# Mutating a nanobody against a DUF3168 domain-containing protein

Target, a DUF3168 domain-containing protein from Actinomycetes (possibly a single domain of it): MTGPLPVPVDVVELVLGVLRPLLAACPEPVLAGLKVSTETGHGPQGGPPSLPWLRLTEEGHTWRWPAVQRVVLRLTCWHRTDHDAKAAVGLALALLCTLRGTRGLLDAEPIAGPIAAPDPHTRKPLATATVAVHVRTPARP

Starting nanobody: QVQLVESGGGLVQPGRSLRLSCAASGYTFTILAMAWYRQAPGKQRELVASILIGDLTNYADSVKGRFTISRDNGKNTVYLQMNSLKPEDTAVYYCNVDNTDYWGQGTQVTVSS

Backbone model:
């Protein structure tokens, strides 16, 4: 293989690496103790191990070869109340949407939510939102 | 390697002002967040103020209205303007980038009569 080869980046991991420092720099009480991850499966009834918890999951991925990936992400927050879950998701969404051309993330545009959507299995309050992100596909070194 | 250099501290009387500066070097990522923390003897390090990419600022309740965080455009330098200083503001002040484990030596601020 000789010359640049674009290879898709794991967009969920890229966004996680951006959201964690942004959220950590926000002193809002609703974010206190917040865990941010791609996994939750070890808590009671398959829910999160602690509250509050923000999960990022991928709902769609389109690679516009060779340079741009469009990914639809779902942000899900479990919290102590519906109001707090919506507030935490809303802040995460807002912070993500302020970025333009940062660390390969070209932009983020909200699609839906934040909407409270009570977890029927755990009965814990939760809220979700979806966002489309565009990411520059790096060339393989 | 990443280096953080804080400056501008000193001994001042209550009610006076100081301006702190912090320069970050060797950090290869676009900085998402710059922050000032402080640590008084026997206490935990606490967040004082932060400035996020896009110039969104945040303040601890104890300093709101008295302290102002700012950054230099195009440089990895953050400032903390500290007005109306109180003895309770006495601490070593540290800056941080992107909630990393990199820390400088800090700069001492002492507010005493």

The target site combines helical residues (Val18, Pro21, Leu22, Ala24, Ala25, Leu95) with loop residues (Cys26, Pro27, Leu99, Thr102, Arg103). It is largely nonpolar, with a positive charge at Arg103. Numbering runs sequentially along each chain and follows no antibody scheme.

Every structure and outcome here comes from computational prediction, and none is a laboratory measurement. Mutations are all in the nanobody, and each mutant is compared with the parent sequence, the best design up to that point.

## 1. Phe29 to Leu, Tyr59 to Thr

Changing Phe29 to Leu in CDR1 and Tyr59 to Thr in CDR2 is predicted to boost binding. Leucine rests against the target's Arg103 as phenylalanine did, and position 59 still only grazes the target's Pro27. The contacts do not explain the gain or assign it to either mutation. Both enter the parent sequence.

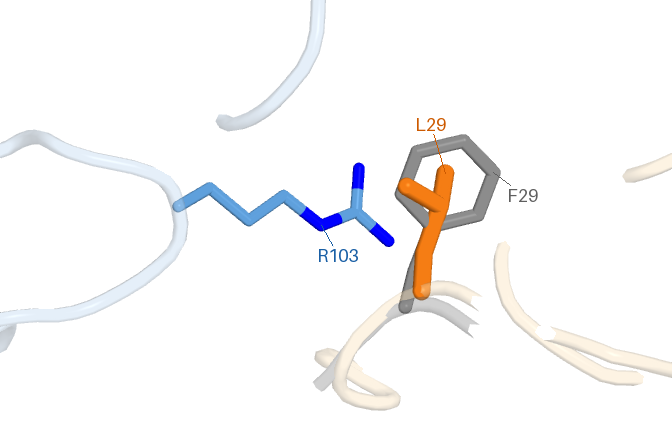
Phe29 to Leu beside Arg103, with the old side chain in gray, the new one in orange and target residues in blue. Only one of the repeated predictions is pictured each time, with dashes for its possible hydrogen bonds; the discussion ignores those that don't recur across predictions.

## 2. Leu29 to Gly

With Leu29 to Gly, predicted affinity is lower. Leucine lay against the target's Arg103, whereas glycine makes no lasting contact. The position probably needs a side chain that can reach the arginine, and leucine stays.

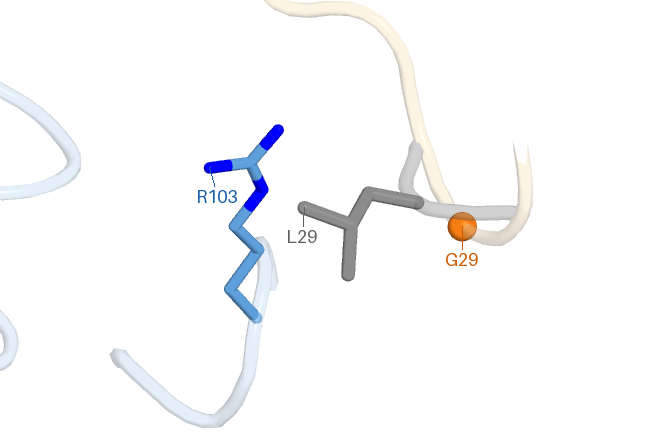
Leu29 to Gly, with the target's Arg103.

## 3. Asn99 to Tyr

Asn99 to Tyr, in CDR3, underperforms badly in silico. Asparagine sat against the target's Ala24, but the mutant cannot be placed reliably on the target. A large ring may not fit so near the helix, and asparagine stays.

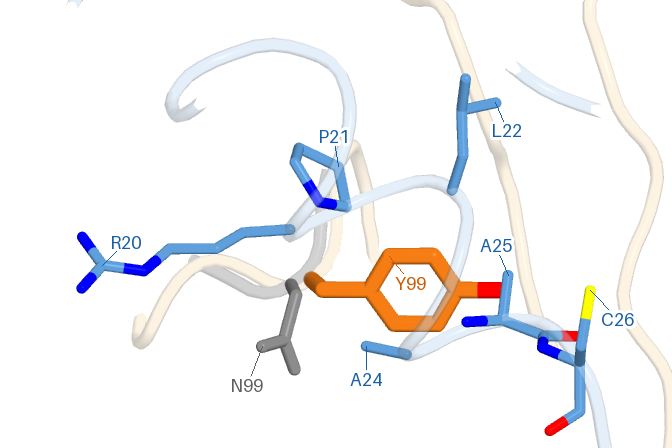
Asn99 to Tyr, laid onto the parent's pose, near the target's Pro21, Ala24 and Ala25.

## 4. Ala33 to Thr

Ala33 to Thr, in CDR1, comes out far behind in the prediction. Alanine only brushed the target's Pro21 and Ala25, while threonine presses against Leu22 and Ala25. The nanobody's Leu52 and Asn58 also gain contact with Ala25, the latter by a hydrogen bond to its backbone.

However, the nanobody's Leu32 loses Pro21 and Leu22, and its Asp98 loses Pro21. The extra bulk seems to disturb how its neighbors sit on the helix, so alanine is kept.

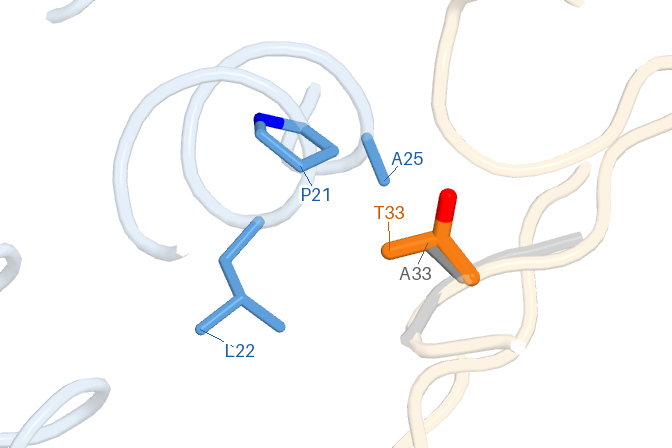
Ala33 to Thr, with the target's Pro21, Leu22 and Ala25.

## 5. Leu29 to Glu, Asn58 to Met

The mutant carrying Leu29 to Glu and, in CDR2, Asn58 to Met ranks higher. Glutamate keeps the contact with the target's Arg103 and adds a salt bridge to it. Methionine, longer and less polar than asparagine, covers the target's Cys26 as well as Pro27. The nanobody's framework Leu47 also reaches Cys26, though its Leu32 loses Leu22.

Charge pairing and wider nonpolar contact are both plausible causes, and this mutant cannot separate them. Both mutations join the parent sequence.

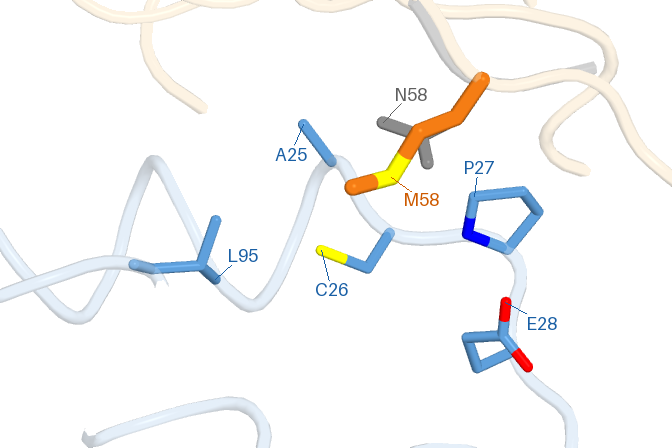
Asn58 to Met, with the target's Cys26, Pro27 and nearby residues.

## 6. Ala33 to Trp, Thr59 to Val

Together, Ala33 to Trp and Thr59 to Val are predicted to diminish binding sharply. Both original residues had only glancing target contacts, yet the mutant yields no dependable complex. Given the result with threonine at 33, crowding by tryptophan is the likelier cause, though valine may contribute. Neither is kept.

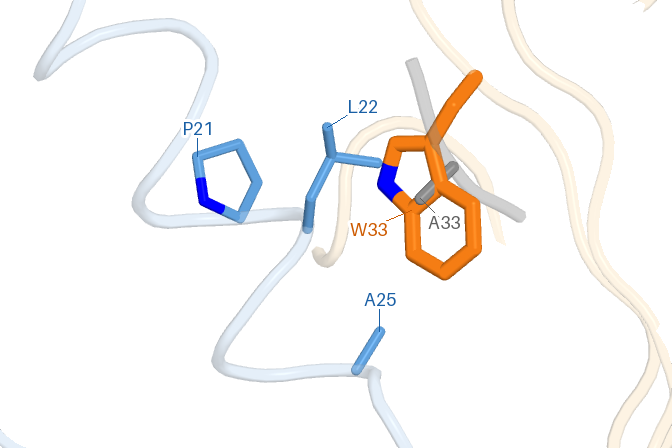
Ala33 to Trp, with the target's Pro21, Leu22 and Ala25.

## 7. Ala33 to Phe

Ala33 to Phe ranks far lower. Alanine's light contact with the target's Pro21 and Ala25 gives way to an uncertain binding arrangement. This single mutation suggests that alanine occupies a tight space with no room for a ring. The parent sequence stands.

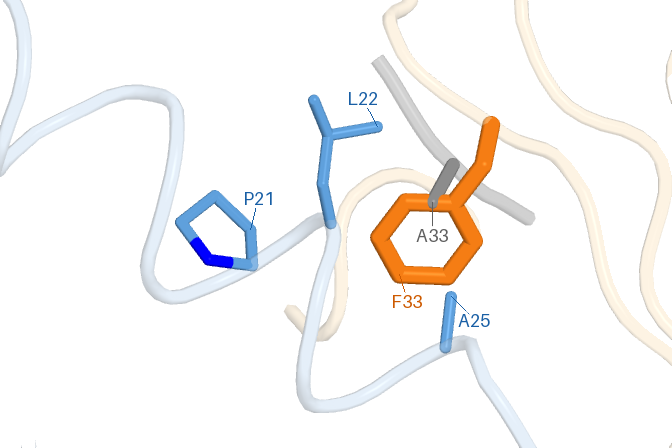
Ala33 to Phe, with the target's Pro21, Leu22 and Ala25.

## 8. Ser50 to Phe, Asp98 to Ser

Predicted affinity is much lower with Ser50 to Phe in CDR2 and Asp98 to Ser in CDR3. Ser50 sat against the target's Ala25 and hydrogen-bonded to its backbone, while Asp98 touched Pro21 and formed a salt bridge with Arg103.

The mutant docks differently, with phenylalanine against the target's Cys26, Pro27 and Glu28, and Ser98 just skimming Ala24 and Ala25. Losing either polar anchor could account for this, and both mutations are dropped.

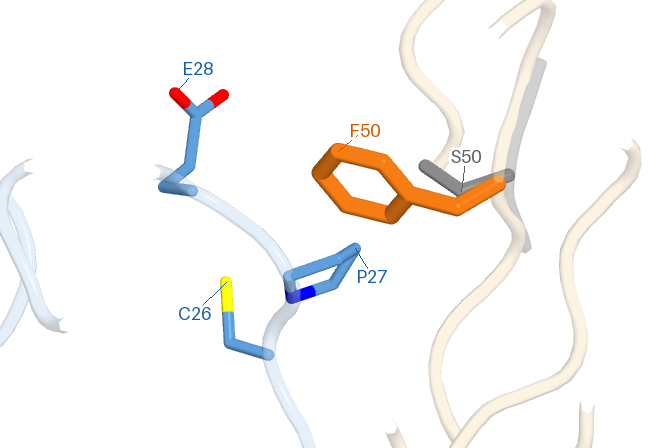
Ser50 to Phe, with the parent laid onto the new pose, beside the target's Cys26, Pro27 and Glu28.

## 9. Ser50 to Thr

Ser50 to Thr underperforms in silico by a wide margin. Threonine keeps both the contact and the backbone hydrogen bond with the target's Ala25, but the nanobody's Leu32 loses Pro21. The added methyl group may shift a close fit, although the contacts hardly explain so large a drop. Serine stays.

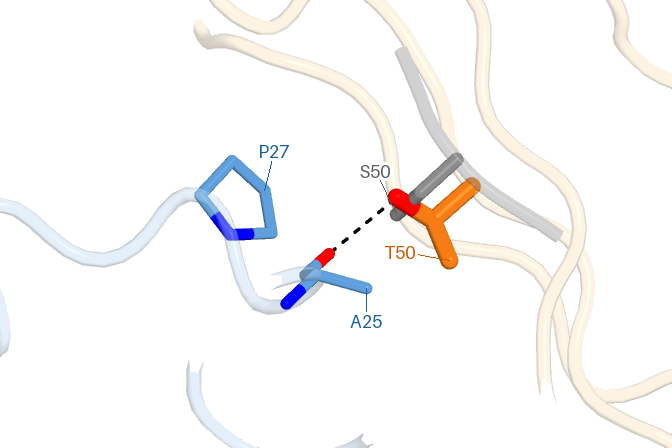
Ser50 to Thr, with the target's Ala25 and Pro27.

## 10. Thr30 to Trp

Thr30 to Trp, in CDR1, comes out behind in the prediction. The hydrogen bond from this residue's backbone to the target's Arg103 survives, but the neighboring Glu29 no longer nestles against that arginine. Tryptophan adds no contact and may distort the loop, so it is discarded.

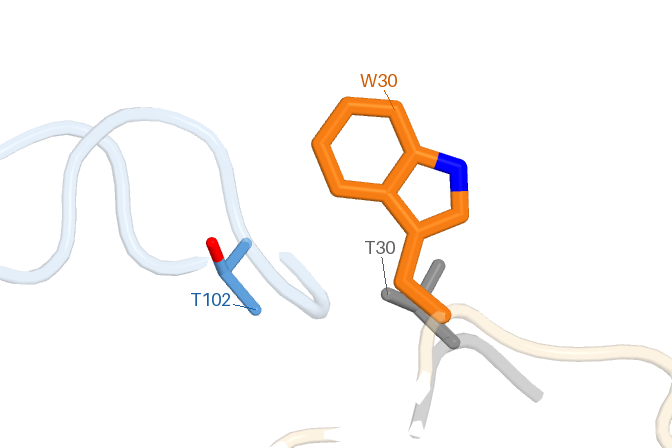
Thr30 to Trp, with the target's Thr102.

## 11. Leu32 to Met, Leu52 to Arg

Leu32 to Met in CDR1, with Leu52 to Arg in CDR2, ranks much lower. Leu32 contacted the target's Val18, Pro21 and Arg103, and Leu52 contacted Leu22. The mutant has no trustworthy placement. A charge on this nonpolar patch is a plausible cause, but methionine's share is unknown. Both leucines remain.

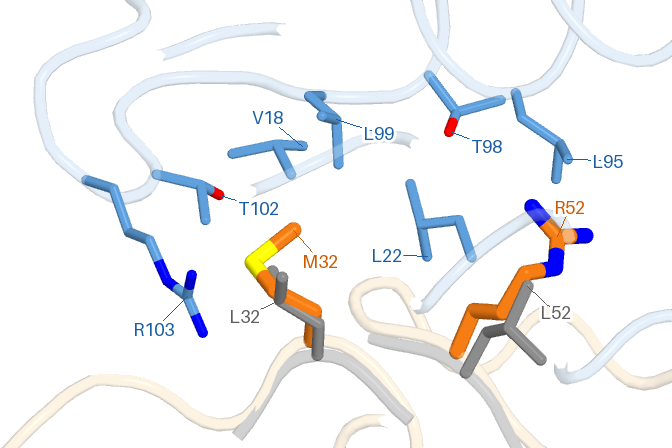
Leu32 to Met and Leu52 to Arg, near the target's Val18, Leu22, Leu95 and Arg103.

## 12. Ile53 to Trp, Asn99 to Leu

Combining Ile53 to Trp in CDR2 with Asn99 to Leu is predicted to diminish binding. Tryptophan extends isoleucine's contact with the target's Thr102 to Leu99 and Arg100. The nanobody's new leucine meets Ala24 as asparagine did, while its Leu32 loses Pro21. Broader contact at the edge may come at the expense of fit on the helix. Neither mutation is carried forward.

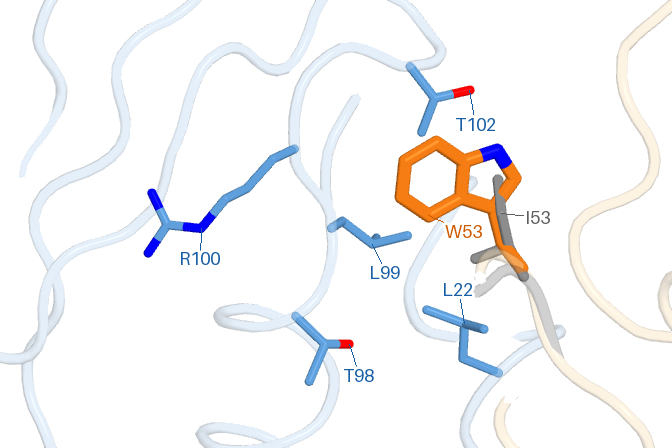
Ile53 to Trp, with the target's Leu99, Arg100, Thr102 and nearby residues.

## 13. Leu32 to Gly, Leu52 to Phe

With Leu32 to Gly and Leu52 to Phe, the mutant falls far behind in the prediction. Phenylalanine adds the target's Ala25 and Leu95 to the existing Leu22 contact, and the nanobody's Asn99 gains Pro21. Glycine, however, gives up Val18 and Pro21 and only skims Leu22 and Arg103. The nanobody's Glu29 also loses its contact and salt bridge with Arg103.

Removing the Leu32 side chain probably does the damage, though the pair leaves this unproven. The parent sequence is unchanged.

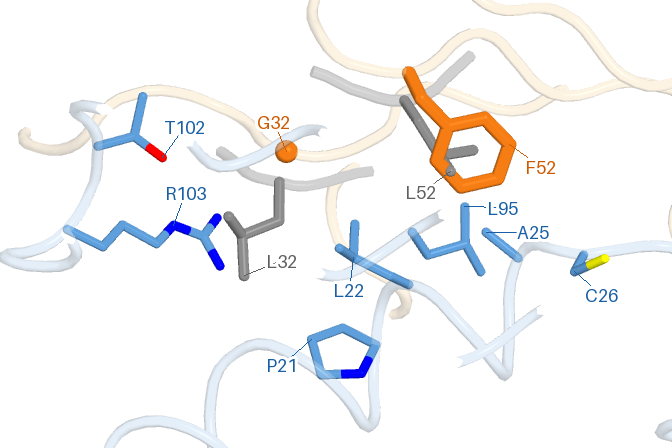
Leu32 to Gly and Leu52 to Phe, near the target's Pro21, Leu22, Ala25, Leu95 and Arg103.

## 14. Thr30 to Ile, Ile53 to Leu

Predicted affinity is lower for Thr30 to Ile with Ile53 to Leu. Position 30 keeps its backbone hydrogen bond to the target's Arg103, and position 53 still meets Thr102. Elsewhere, the nanobody's Glu29 stops lying against Arg103, as happened with tryptophan at 30, and its Leu32 loses Pro21. CDR1 may be slightly displaced, and neither mutation is kept.

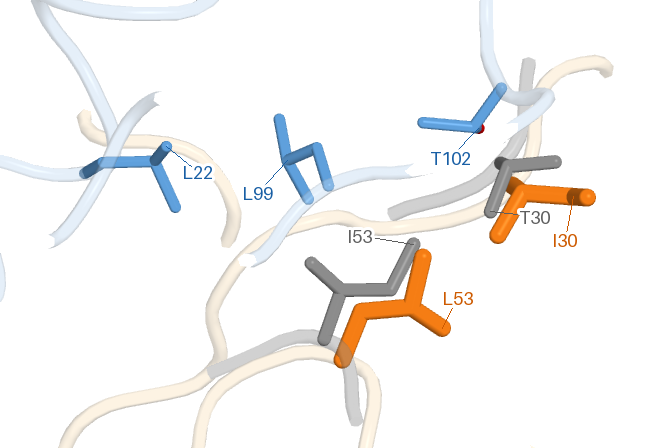
Thr30 to Ile and Ile53 to Leu, with the target's Leu22, Leu99 and Thr102.

## 15. Ser50 to Phe, Ile53 to Leu

Ser50 to Phe paired with Ile53 to Leu strongly underperforms in silico. The parent's contacts with the target's Ala25 and Thr102 cannot be followed, because the predicted complex is unreliable. Phenylalanine is the likelier cause, being bulky and lacking serine's hydroxyl. Both mutations are set aside.

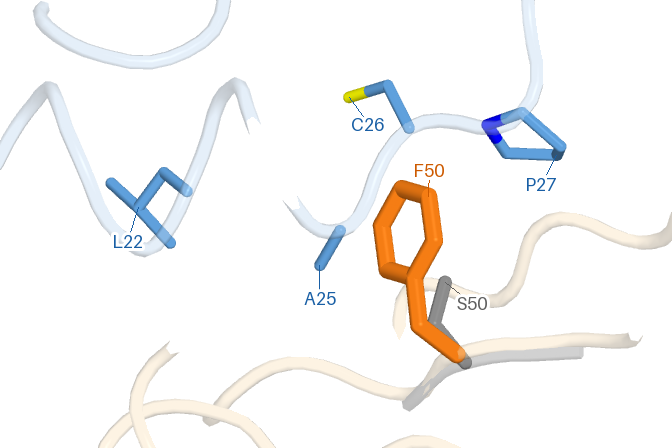
Ser50 to Phe, laid onto the parent's pose, with the target's Leu22, Ala25, Cys26 and Pro27.

## 16. Ser50 to Arg

Ser50 to Arg is predicted to diminish binding greatly. The nanobody adopts another orientation, trading the hydrogen bond to the target's Ala25 for one to the backbone of Arg100, which brings like charges close together. Every replacement tried at 50 is larger than serine, so limited space is a reasonable common explanation. Serine remains.

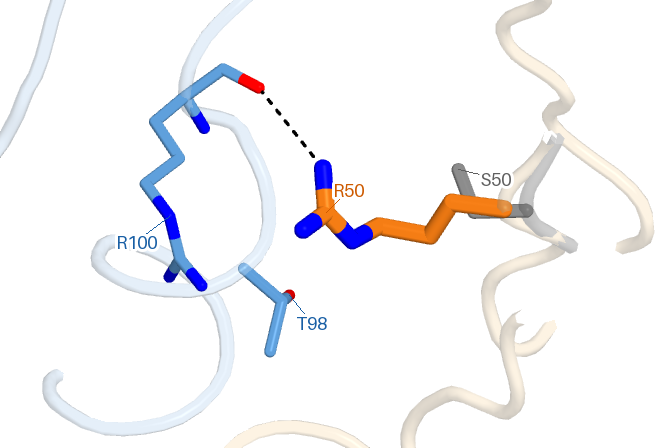
Ser50 to Arg, with the parent laid onto the new pose, beside the target's Thr98 and Arg100.

## 17. Leu52 to Tyr

Leu52 to Tyr outperforms the parent sequence in silico. Leucine contacted only the target's Leu22. Tyrosine lies against Leu22, Ala25 and Leu95, and is within hydrogen-bonding reach of the backbone at Leu22, Ala25 and Cys26.

The ring appears to fill a nonpolar hollow while the hydroxyl satisfies backbone groups at the helix end. Phenylalanine reached the same side chains, but its pairing with Gly32 prevents a clean test of the hydroxyl. Tyr52 joins the parent sequence.

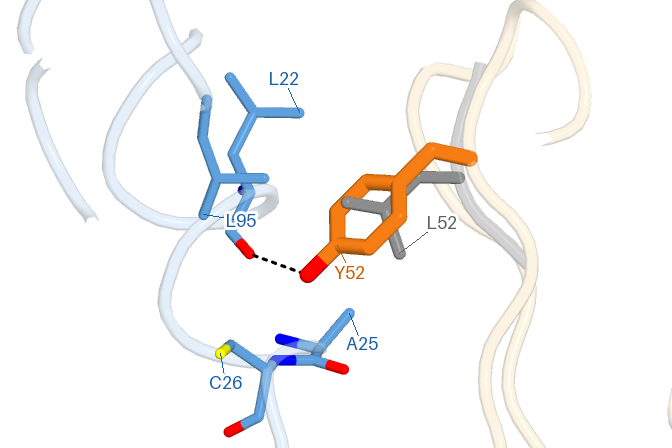
Leu52 to Tyr, with the target's Leu22, Ala25, Cys26 and Leu95.

## 18. Ile31 to Thr, Met58 to Val

Ile31 to Thr in CDR1, together with Met58 to Val, ranks lower. Position 31 only grazes the target's Arg103 with either residue. Valine keeps Pro27 but loses methionine's contact with Cys26, so shorter reach is the likelier explanation. Neither mutation is adopted.

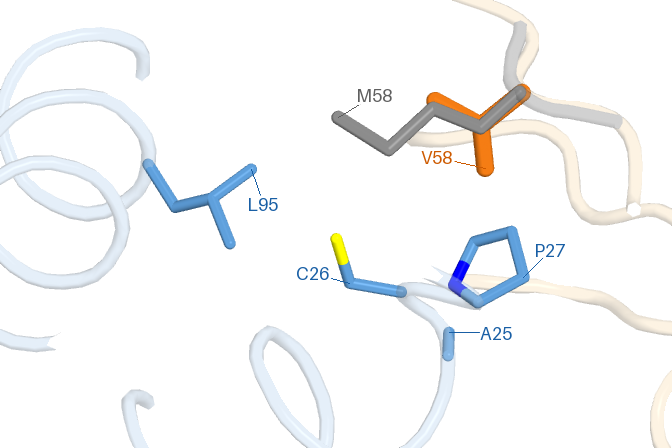
Met58 to Val, with the target's Ala25, Cys26, Pro27 and Leu95.

## The resulting design

The best design is mutant 17: QVQLVESGGGLVQPGRSLRLSCAASGYTETILAMAWYRQAPGKQRELVASIYIGDLTMTADSVKGRFTISRDNGKNTVYLQMNSLKPEDTAVYYCNVDNTDYWGQGTQVTVSS

It differs from the start by Phe29 to Glu, Leu52 to Tyr, Asn58 to Met and Tyr59 to Thr. It ranks far higher than the starting nanobody, and its interface is predicted with confidence.

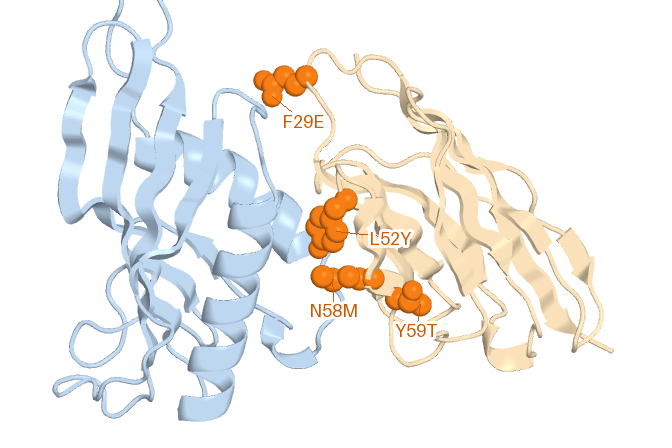
The final complex, with the target in pale blue, the nanobody in pale orange and the side chains that differ from the start as orange spheres.

## What the target wants

Around the target's Arg103, the predictions favor acidic side chains at nanobody positions 29 and 98, a backbone hydrogen bond from Thr30, and Leu32 spanning Arg103 and Val18. On the target's Leu22, Ala25 and Leu95, they favor Tyr52, which combines a ring with hydrogen bonding. Over the target's Cys26 and Pro27, they favor nonpolar side chains with enough reach, as in Leu47 and Met58.

Close to the helix, the predictions favor keeping the nanobody's Ala33 and Ser50 small, with serine hydrogen-bonded to the backbone of the target's Ala25. They argue against enlarging either, even to threonine, against large rings at 30 and 99, and against glycine at 29 and probably 32. Added contacts tend not to pay when they unseat the nanobody's existing hold on the target's Pro21 or Arg103.